User: What is the target, and where does the binder sit?

Model: It is a bacterial aldehyde-activating protein. The site spans strands and loops, mixing hydrophobic side chains with polar ones, including several arginines.

User: Here is the target: MQRTASCGCRRLRLTLSGEPRRVYLCACSECRRATGSVFAHRAIFPESAIVATRGESSVWRRRSDAGRWIEQVFCPGCGGLVFMRAQAMPGAISVSVGSFADPGFPPPAAIHNQSHQPDWYCLADNVAKN

And the starting 81-residue minibinder: GKEIDRILNEVLPLVTKEDAEKLVKAVKAAEKNGKGIEEVRKAFNEVIEDVKRRYPDDNGDRKIVIVFLEDIMDRIVALLQ

Computed backbone of the complex, before any changes:
Amino acid sequence: MQRTASCGCRRLRLTLSGEPRRVYLCACSECRRATGSVFAHRAIFPESAIVATRGESSVWRRRSDAGRWIEQVFCPGCGGLVFMRAQAMPGAISVSVGSFADPGFPPPAAIHNQSHQPDWYCLADNVAKN
Amino acid sequence: GKEIDRILNEVLPLVTKEDAEKLVKAVKAAEKNGKGIEEVRKAFNEVIEDVKRRYPDDNGDRKIVIVFLEDIMDRIVALLQ
């Protein structure tokens, strides 16, 4: 099964084969700023699952508080953040689930940094709080 | 085997030496005995709790390390079955 994640203008496209290994949310301040939302919603795939990458991309490489590199890959035209790589996750990528525009995408297993979750929404009971 | 060893090595830069030794011990015992998957999961969960103590809330390193440890756990458990 193949899925394509894309930026808002659809020029940057990432096509993946197979299912995500893990789907997660994160409510930390860094993830909120990176996505412009109250949490990041991401899916882990092995890098070997990449079938194709099309379109121009820009990369923002930064360091975490622990000094590990993180790379955010986005469309230079529209700014859409499609996926990221991290030193802590060799051989894997973390894809913005919203970029698939697929309401049937597998649900998150957990929310991380949940203490920063605003009070006006809740998650299903089976989503673990990390 | 060798594939489990390769996956376990991905843990080393993410956790303390003590935590890495705990994971290796649990996985190797399960591999030798052909059972003990619950003990492997317990060991990973204990290490994840230690990560939460090392990385306070509202921290990007916290979620990256935890998510990848969970990924490593799942891959190892699949190979032990």

How are edits judged?

Model: Each trial compares one binder edit with the working design, the best so far. Structures and outcomes alike are computed predictions, not assay results.

User: Binder Leu14, in helix 1, rests against target Ala88. Should I expect L14M to leave binding intact, or change it?

Model: Leave it intact, by prediction. Methionine also reaches target Arg68, but the binder's loop loses some hydrogen bonds, perhaps offsetting that gain. Leucine stays.

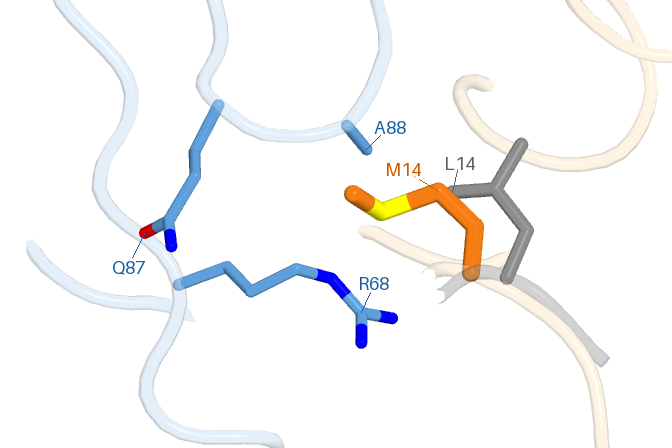
L14M near target Arg68, Gln87 and Ala88, with the old side chain gray, the new orange and target residues blue. The close-ups each come from a single predicted structure, whose polar contacts are dashed; the discussion ignores those that don't recur across predictions.

User: Binder Asp74, in helix 4, forms a salt bridge with target Arg22. Say whether D74E raises binding.

Model: It doesn't; predicted binding is flat. The longer glutamate only grazes Arg22, suggesting this bridge contributes little. Aspartate stays.

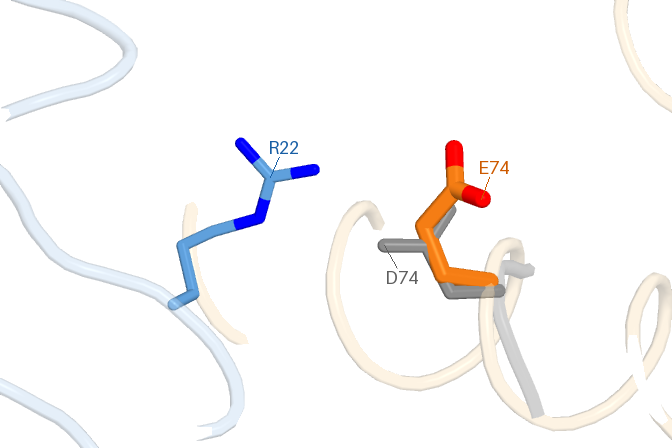
D74E beside target Arg22.

User: Binder Met73, also in helix 4, has no lasting target contact. Is the M73Q variant a stronger binder than the working design?

Model: No, equivalent as modelled. Glutamine doesn't engage the target either, so the edit is dropped.

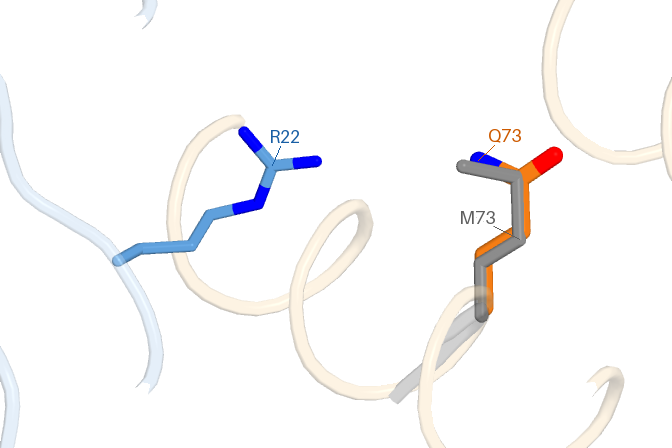
M73Q with target Arg22.

User: Asp57, in the binder's loop, hydrogen-bonds to target Ser115. Before I order D57T, does it hurt binding?

Model: No, it's predicted to be essentially neutral. Threonine loses that bond, which therefore seems dispensable. The working design is unchanged.

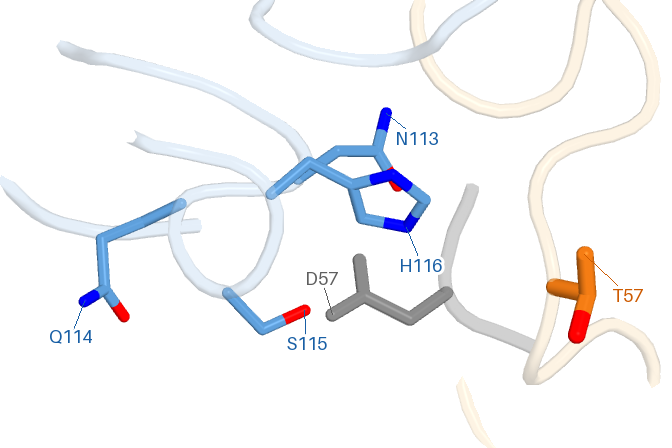
D57T near target Ser115 and Hi​s116.

User: Binder Gly60, early in helix 4, just brushes target Cys28 and Glu30. Should I expect G60F to change binding?

Model: Yes, for the better, the prediction says. The ring lies against target Glu30, Cys31 and Ile70, probably filling space that glycine leaves empty and burying more surface. G60F joins the working design.

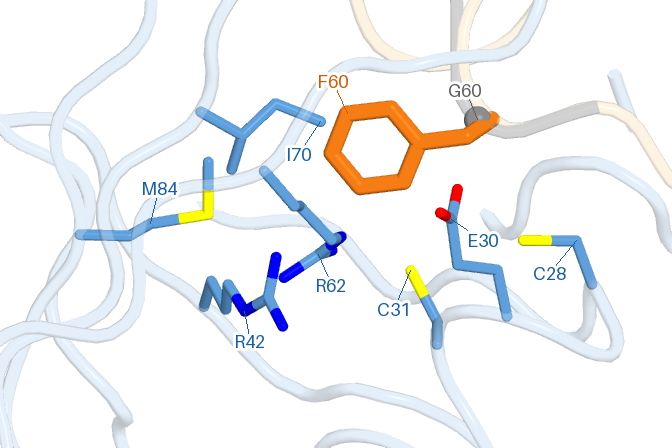
G60F among target Cys28, Glu30, Cys31 and Ile70.

User: Binder Arg75, in helix 4, lies against target Arg21, positive beside positive. Say whether R75G raises binding.

Model: It doesn't; it lowers predicted binding. Glycine removes the repulsion but also the contact, and its flexibility may destabilize the helix. Arginine stays.

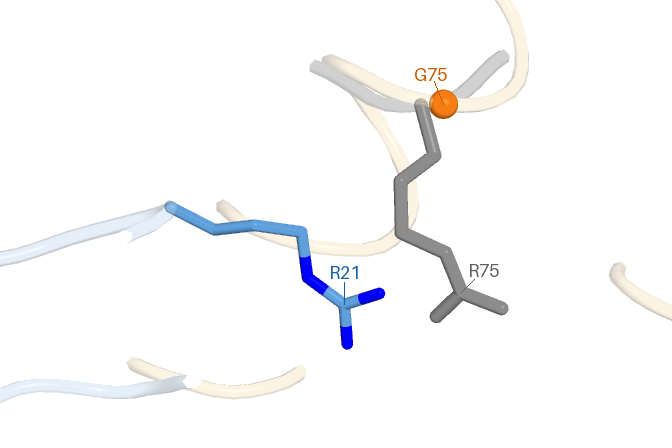
R75G beside target Arg21.

User: Asp58, in the binder's loop, hydrogen-bonds to target Ser29's side chain and backbone. It also touches target His116 and bonds through its own backbone to target Asn113. Is the D58E variant stronger?

Model: No, weaker as modelled. Glutamate keeps only the His116 contact; its extra carbon probably pushes the carboxylate out of position for Ser29. The edit is dropped.

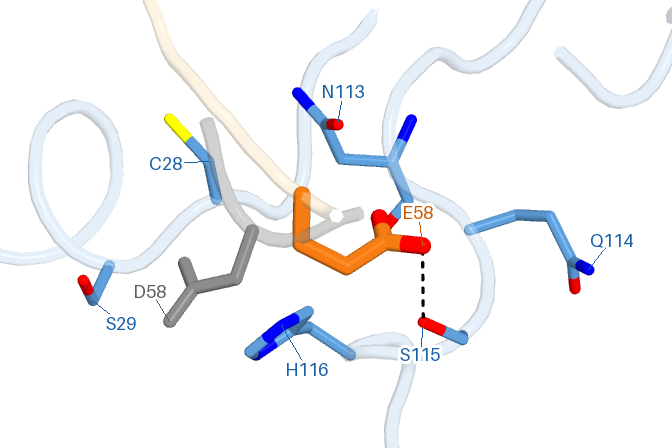
D58E near target Ser29, Asn113 and His116.

User: Binder Asp61, in helix 4, hydrogen-bonds to target Ser64 and the backbone of target Ala66, and forms a salt bridge with target Arg68. Before I order D61Y, does it hurt?

Model: Yes, predicted binding suffers badly. Tyrosine touches Ala66 and hydrogen-bonds to Arg68, but the salt bridge and original hydrogen bonds vanish. A bulky neutral ring apparently cannot replace a compact charge here. Aspartate stays.

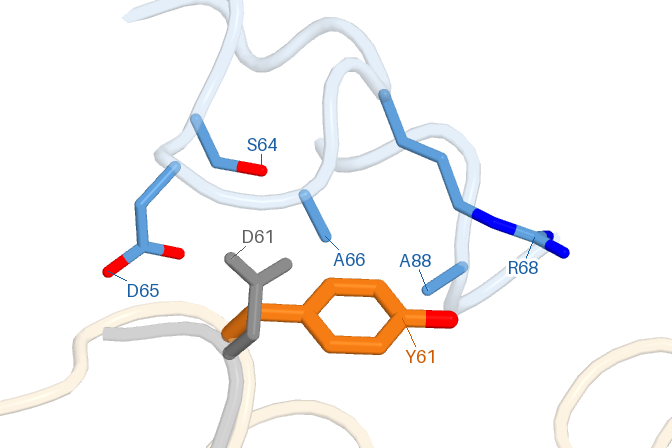
D61Y among target Ser64, Ala66 and Arg68.

User: Binder Glu70, in helix 4, pairs its charge with target Arg22. Should I expect E70A to leave binding intact, or change it?

Model: Leave it intact, as computed. Alanine still touches Arg22 without the salt bridge, perhaps because binder Asp74 can satisfy that charge. The edit isn't kept.

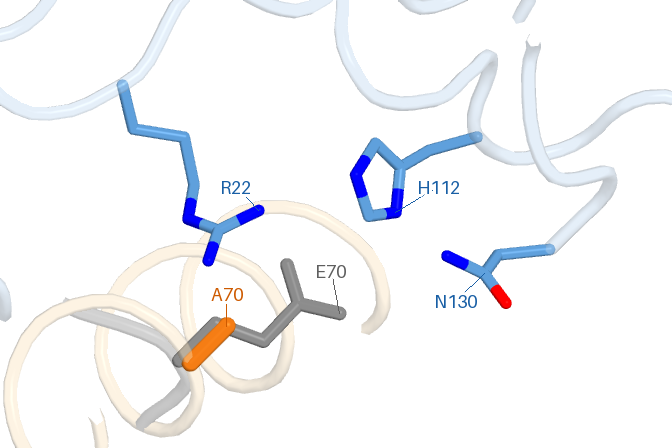
E70A near target Arg22, His112 and Asn130.

User: Binder Glu10, in helix 1, grazes target Pro90. Say whether E10Q raises binding.

Model: It doesn't; modelled binding is flat. Glutamine sits more firmly against Pro90, but that seems to add little. Glutamate stays.

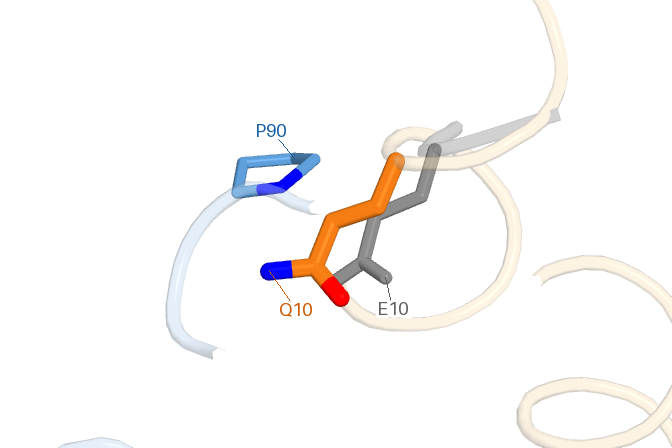
E10Q beside target Pro90.

User: Binder Pro13, in helix 1, only just reaches target Arg68. Is the P13W variant stronger than the working design?

Model: No, equivalent by prediction. Tryptophan spreads over target Arg68, Gln87 and Ala88, and the contacts don't explain why this brings no gain. Proline stays.

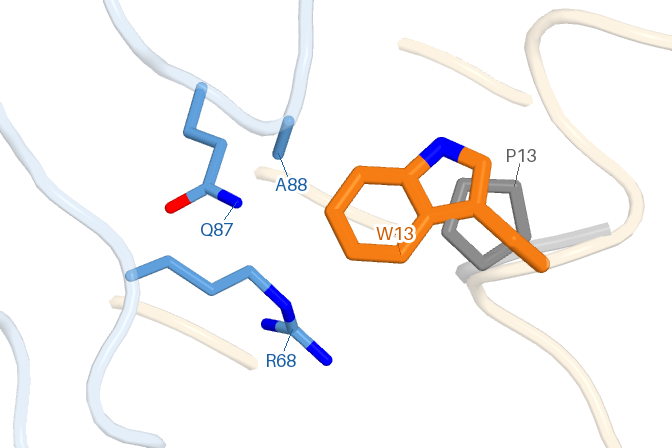
P13W near target Arg68, Gln87 and Ala88.

User: Back to binder Asp61, with its bonds to target Ser64, Ala66 and Arg68. Does D61M hurt binding?

Model: Yes, predicted binding falls sharply. Methionine touches Ser64 and Arg68 but makes none of those bonds. As with tyrosine, losing the carboxylate's network is the likely cost. The edit is dropped.

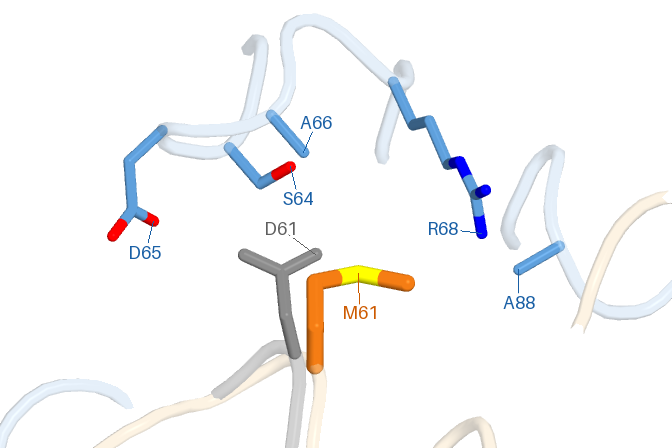
D61M among target Ser64, Ala66 and Arg68.

User: Binder Phe60 contacts target Glu30, Cys31 and Ile70. Should I expect F60E to change binding?

Model: Yes, for the worse, as modelled. Glutamate gains a salt bridge with target Arg62 but loses Cys31 and sits against the negative Glu30. The ring's hydrophobic bulk is probably worth more than the bridge. Phenylalanine stays.

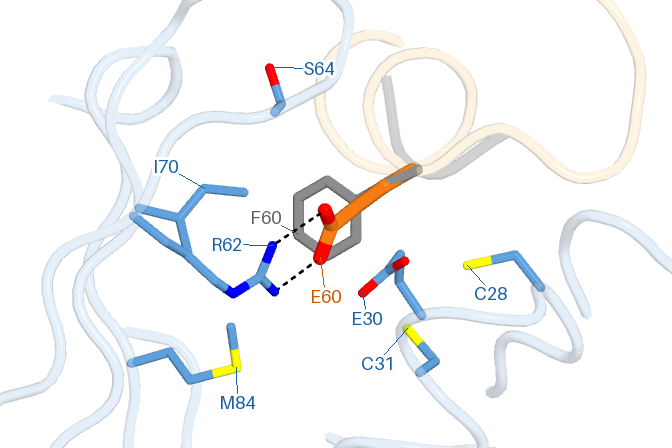
F60E among target Glu30, Cys31, Arg62 and Ile70.

User: Asn59, in the binder's loop, hydrogen-bonds through its backbone to target Asn113. Say whether N59H raises binding.

Model: It doesn't; it lowers computed binding. The backbone bond survives, so the contacts leave the drop unexplained. Histidine isn't kept.

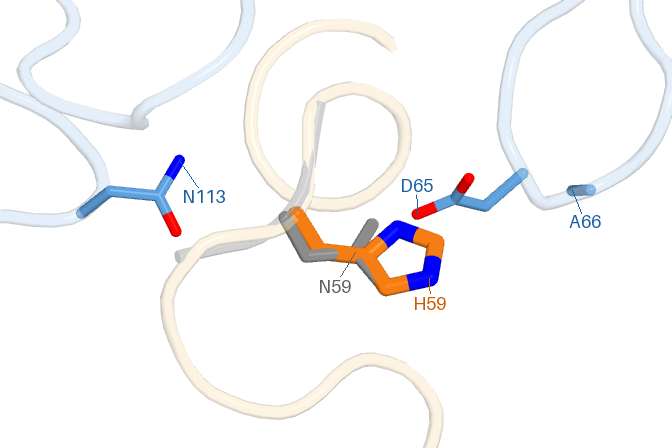
N59H near target Asp65, Ala66 and Asn113.

User: Returning to binder Asp58, which meets target Ser29, Asn113 and His116, is the D58L variant stronger?

Model: No, far weaker by prediction. Leucine keeps Asn113 and His116, but its side chain cannot hydrogen-bond to Ser29. Both replacements lose those bonds, suggesting that length and polarity each matter. Aspartate stays.

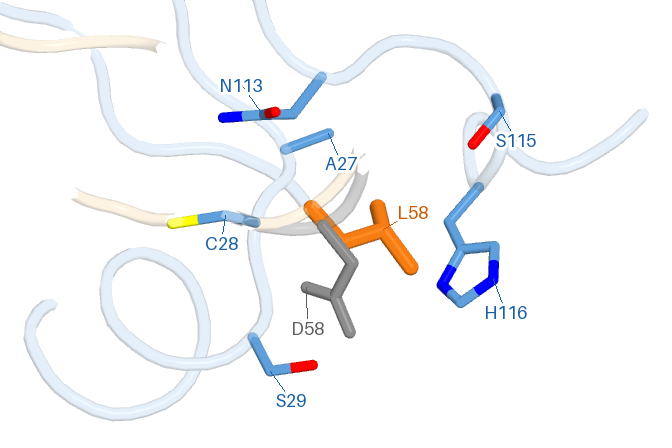
D58L near target Ser29, Asn113 and His116.

User: Binder Asn59 still has its backbone bond to target Asn113. Before I order N59S, does it hurt?

Model: No, it's actually predicted to help. Serine keeps that bond and adds one to target Asp65, while binder Asp57 gains one to target His116. Given histidine's result, a small polar residue may let this loop settle better. N59S joins the working design.

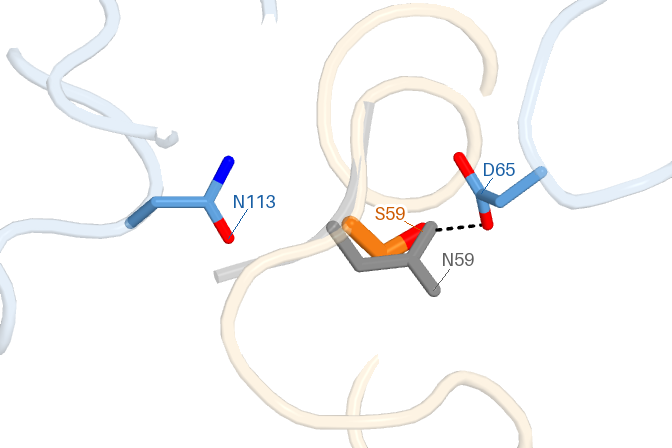
N59S near target Asp65 and Asn113.

User: Binder Phe68, in helix 4, leans on target Met89 and Pro90. Should I expect F68A to leave binding intact, or change it?

Model: Change it for the better, as computed. Alanine keeps Met89, which binder Val67 and Asp71 now also touch, and binder Glu10 meets Pro90. Removing the ring may let the helix sit closer. Binder Ser59 loses its bond to target Asp65, so that bond looks optional. F68A is carried forward.

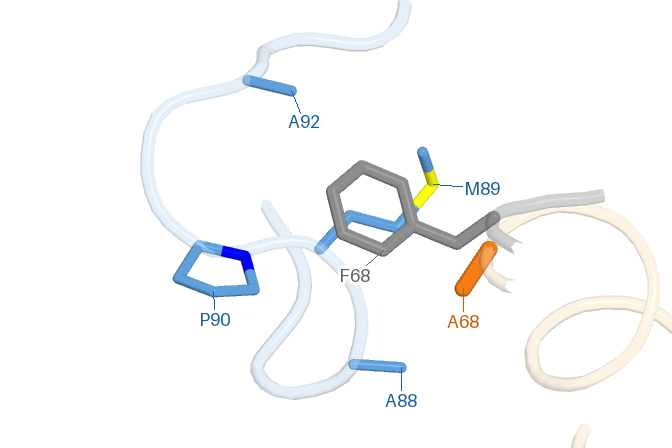
F68A near target Ala88, Met89 and Pro90.

User: With binder Glu10 now against target Pro90, say whether E10Y raises binding.

Model: It doesn't; predicted binding is flat. Tyrosine touches the same proline and, like glutamine, seems to offer nothing extra. Glutamate stays.

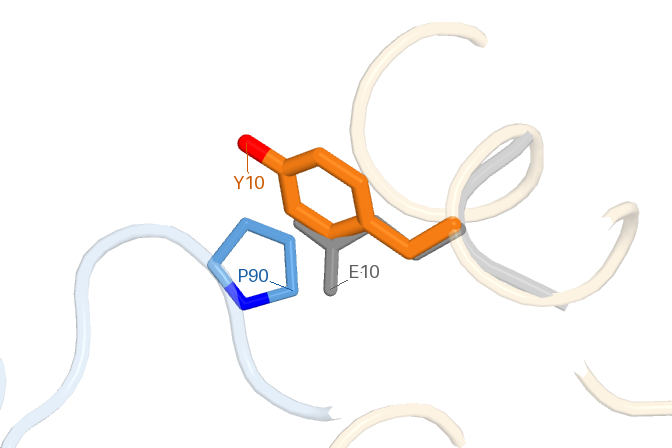
E10Y beside target Pro90.

User: Binder Lys52, in helix 3, lies against target Asn130 and hydrogen-bonds to it. Is the K52R variant stronger?

Model: No, equivalent as modelled. Arginine keeps the charge and the hydrogen bond, probably doing much the same job. Lysine stays.

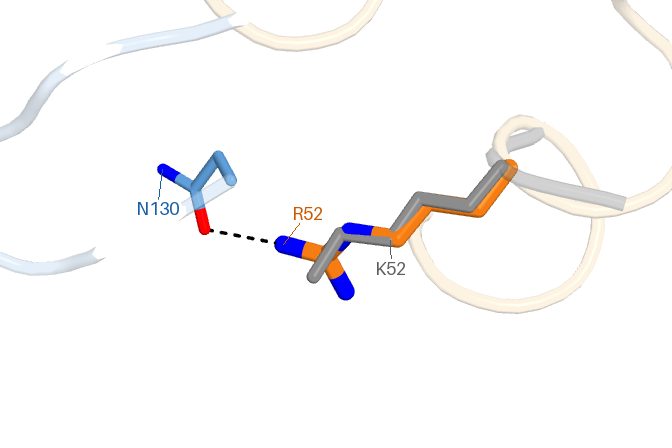
K52R beside target Asn130.

User: Which design is best overall?

Model: The one carrying G60F, N59S and F68A. It is predicted to bind far better than the start, with a confidently modelled interface.

Its sequence: GKEIDRILNEVLPLVTKEDAEKLVKAVKAAEKNGKGIEEVRKAFNEVIEDVKRRYPDDSFDRKIVIVALEDIMDRIVALLQ

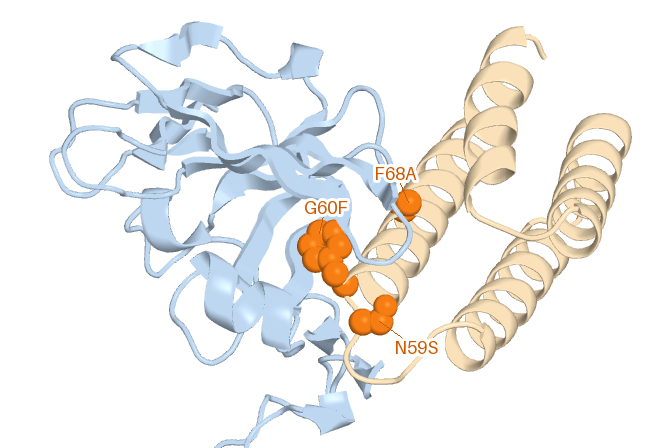
The final complex, target pale blue and binder pale orange, with side chains that differ from the start as orange spheres.

User: What does this target want from a binder?

Model: The predictions favor an interface carried by helix 4 and the loop before it. Binder positions 58 and 61 want aspartate, one bonding to target Ser29, the other to target Ser64, Ala66 and Arg68. Between them, position 59 does best small and polar, and position 60 with a hydrophobic ring against target Cys31 and Ile70. Position 68 prefers a small side chain beside target Met89. Binder Ile64 and Val67 supply hydrophobic contacts too, though no trial tests them.

The predictions argue against longer or nonpolar replacements for those two aspartates, histidine at 59, glutamate at 60 and glycine at 75. Extra contacts from helix 1 make little difference, and either salt bridge to target Arg22 appears expendable on its own.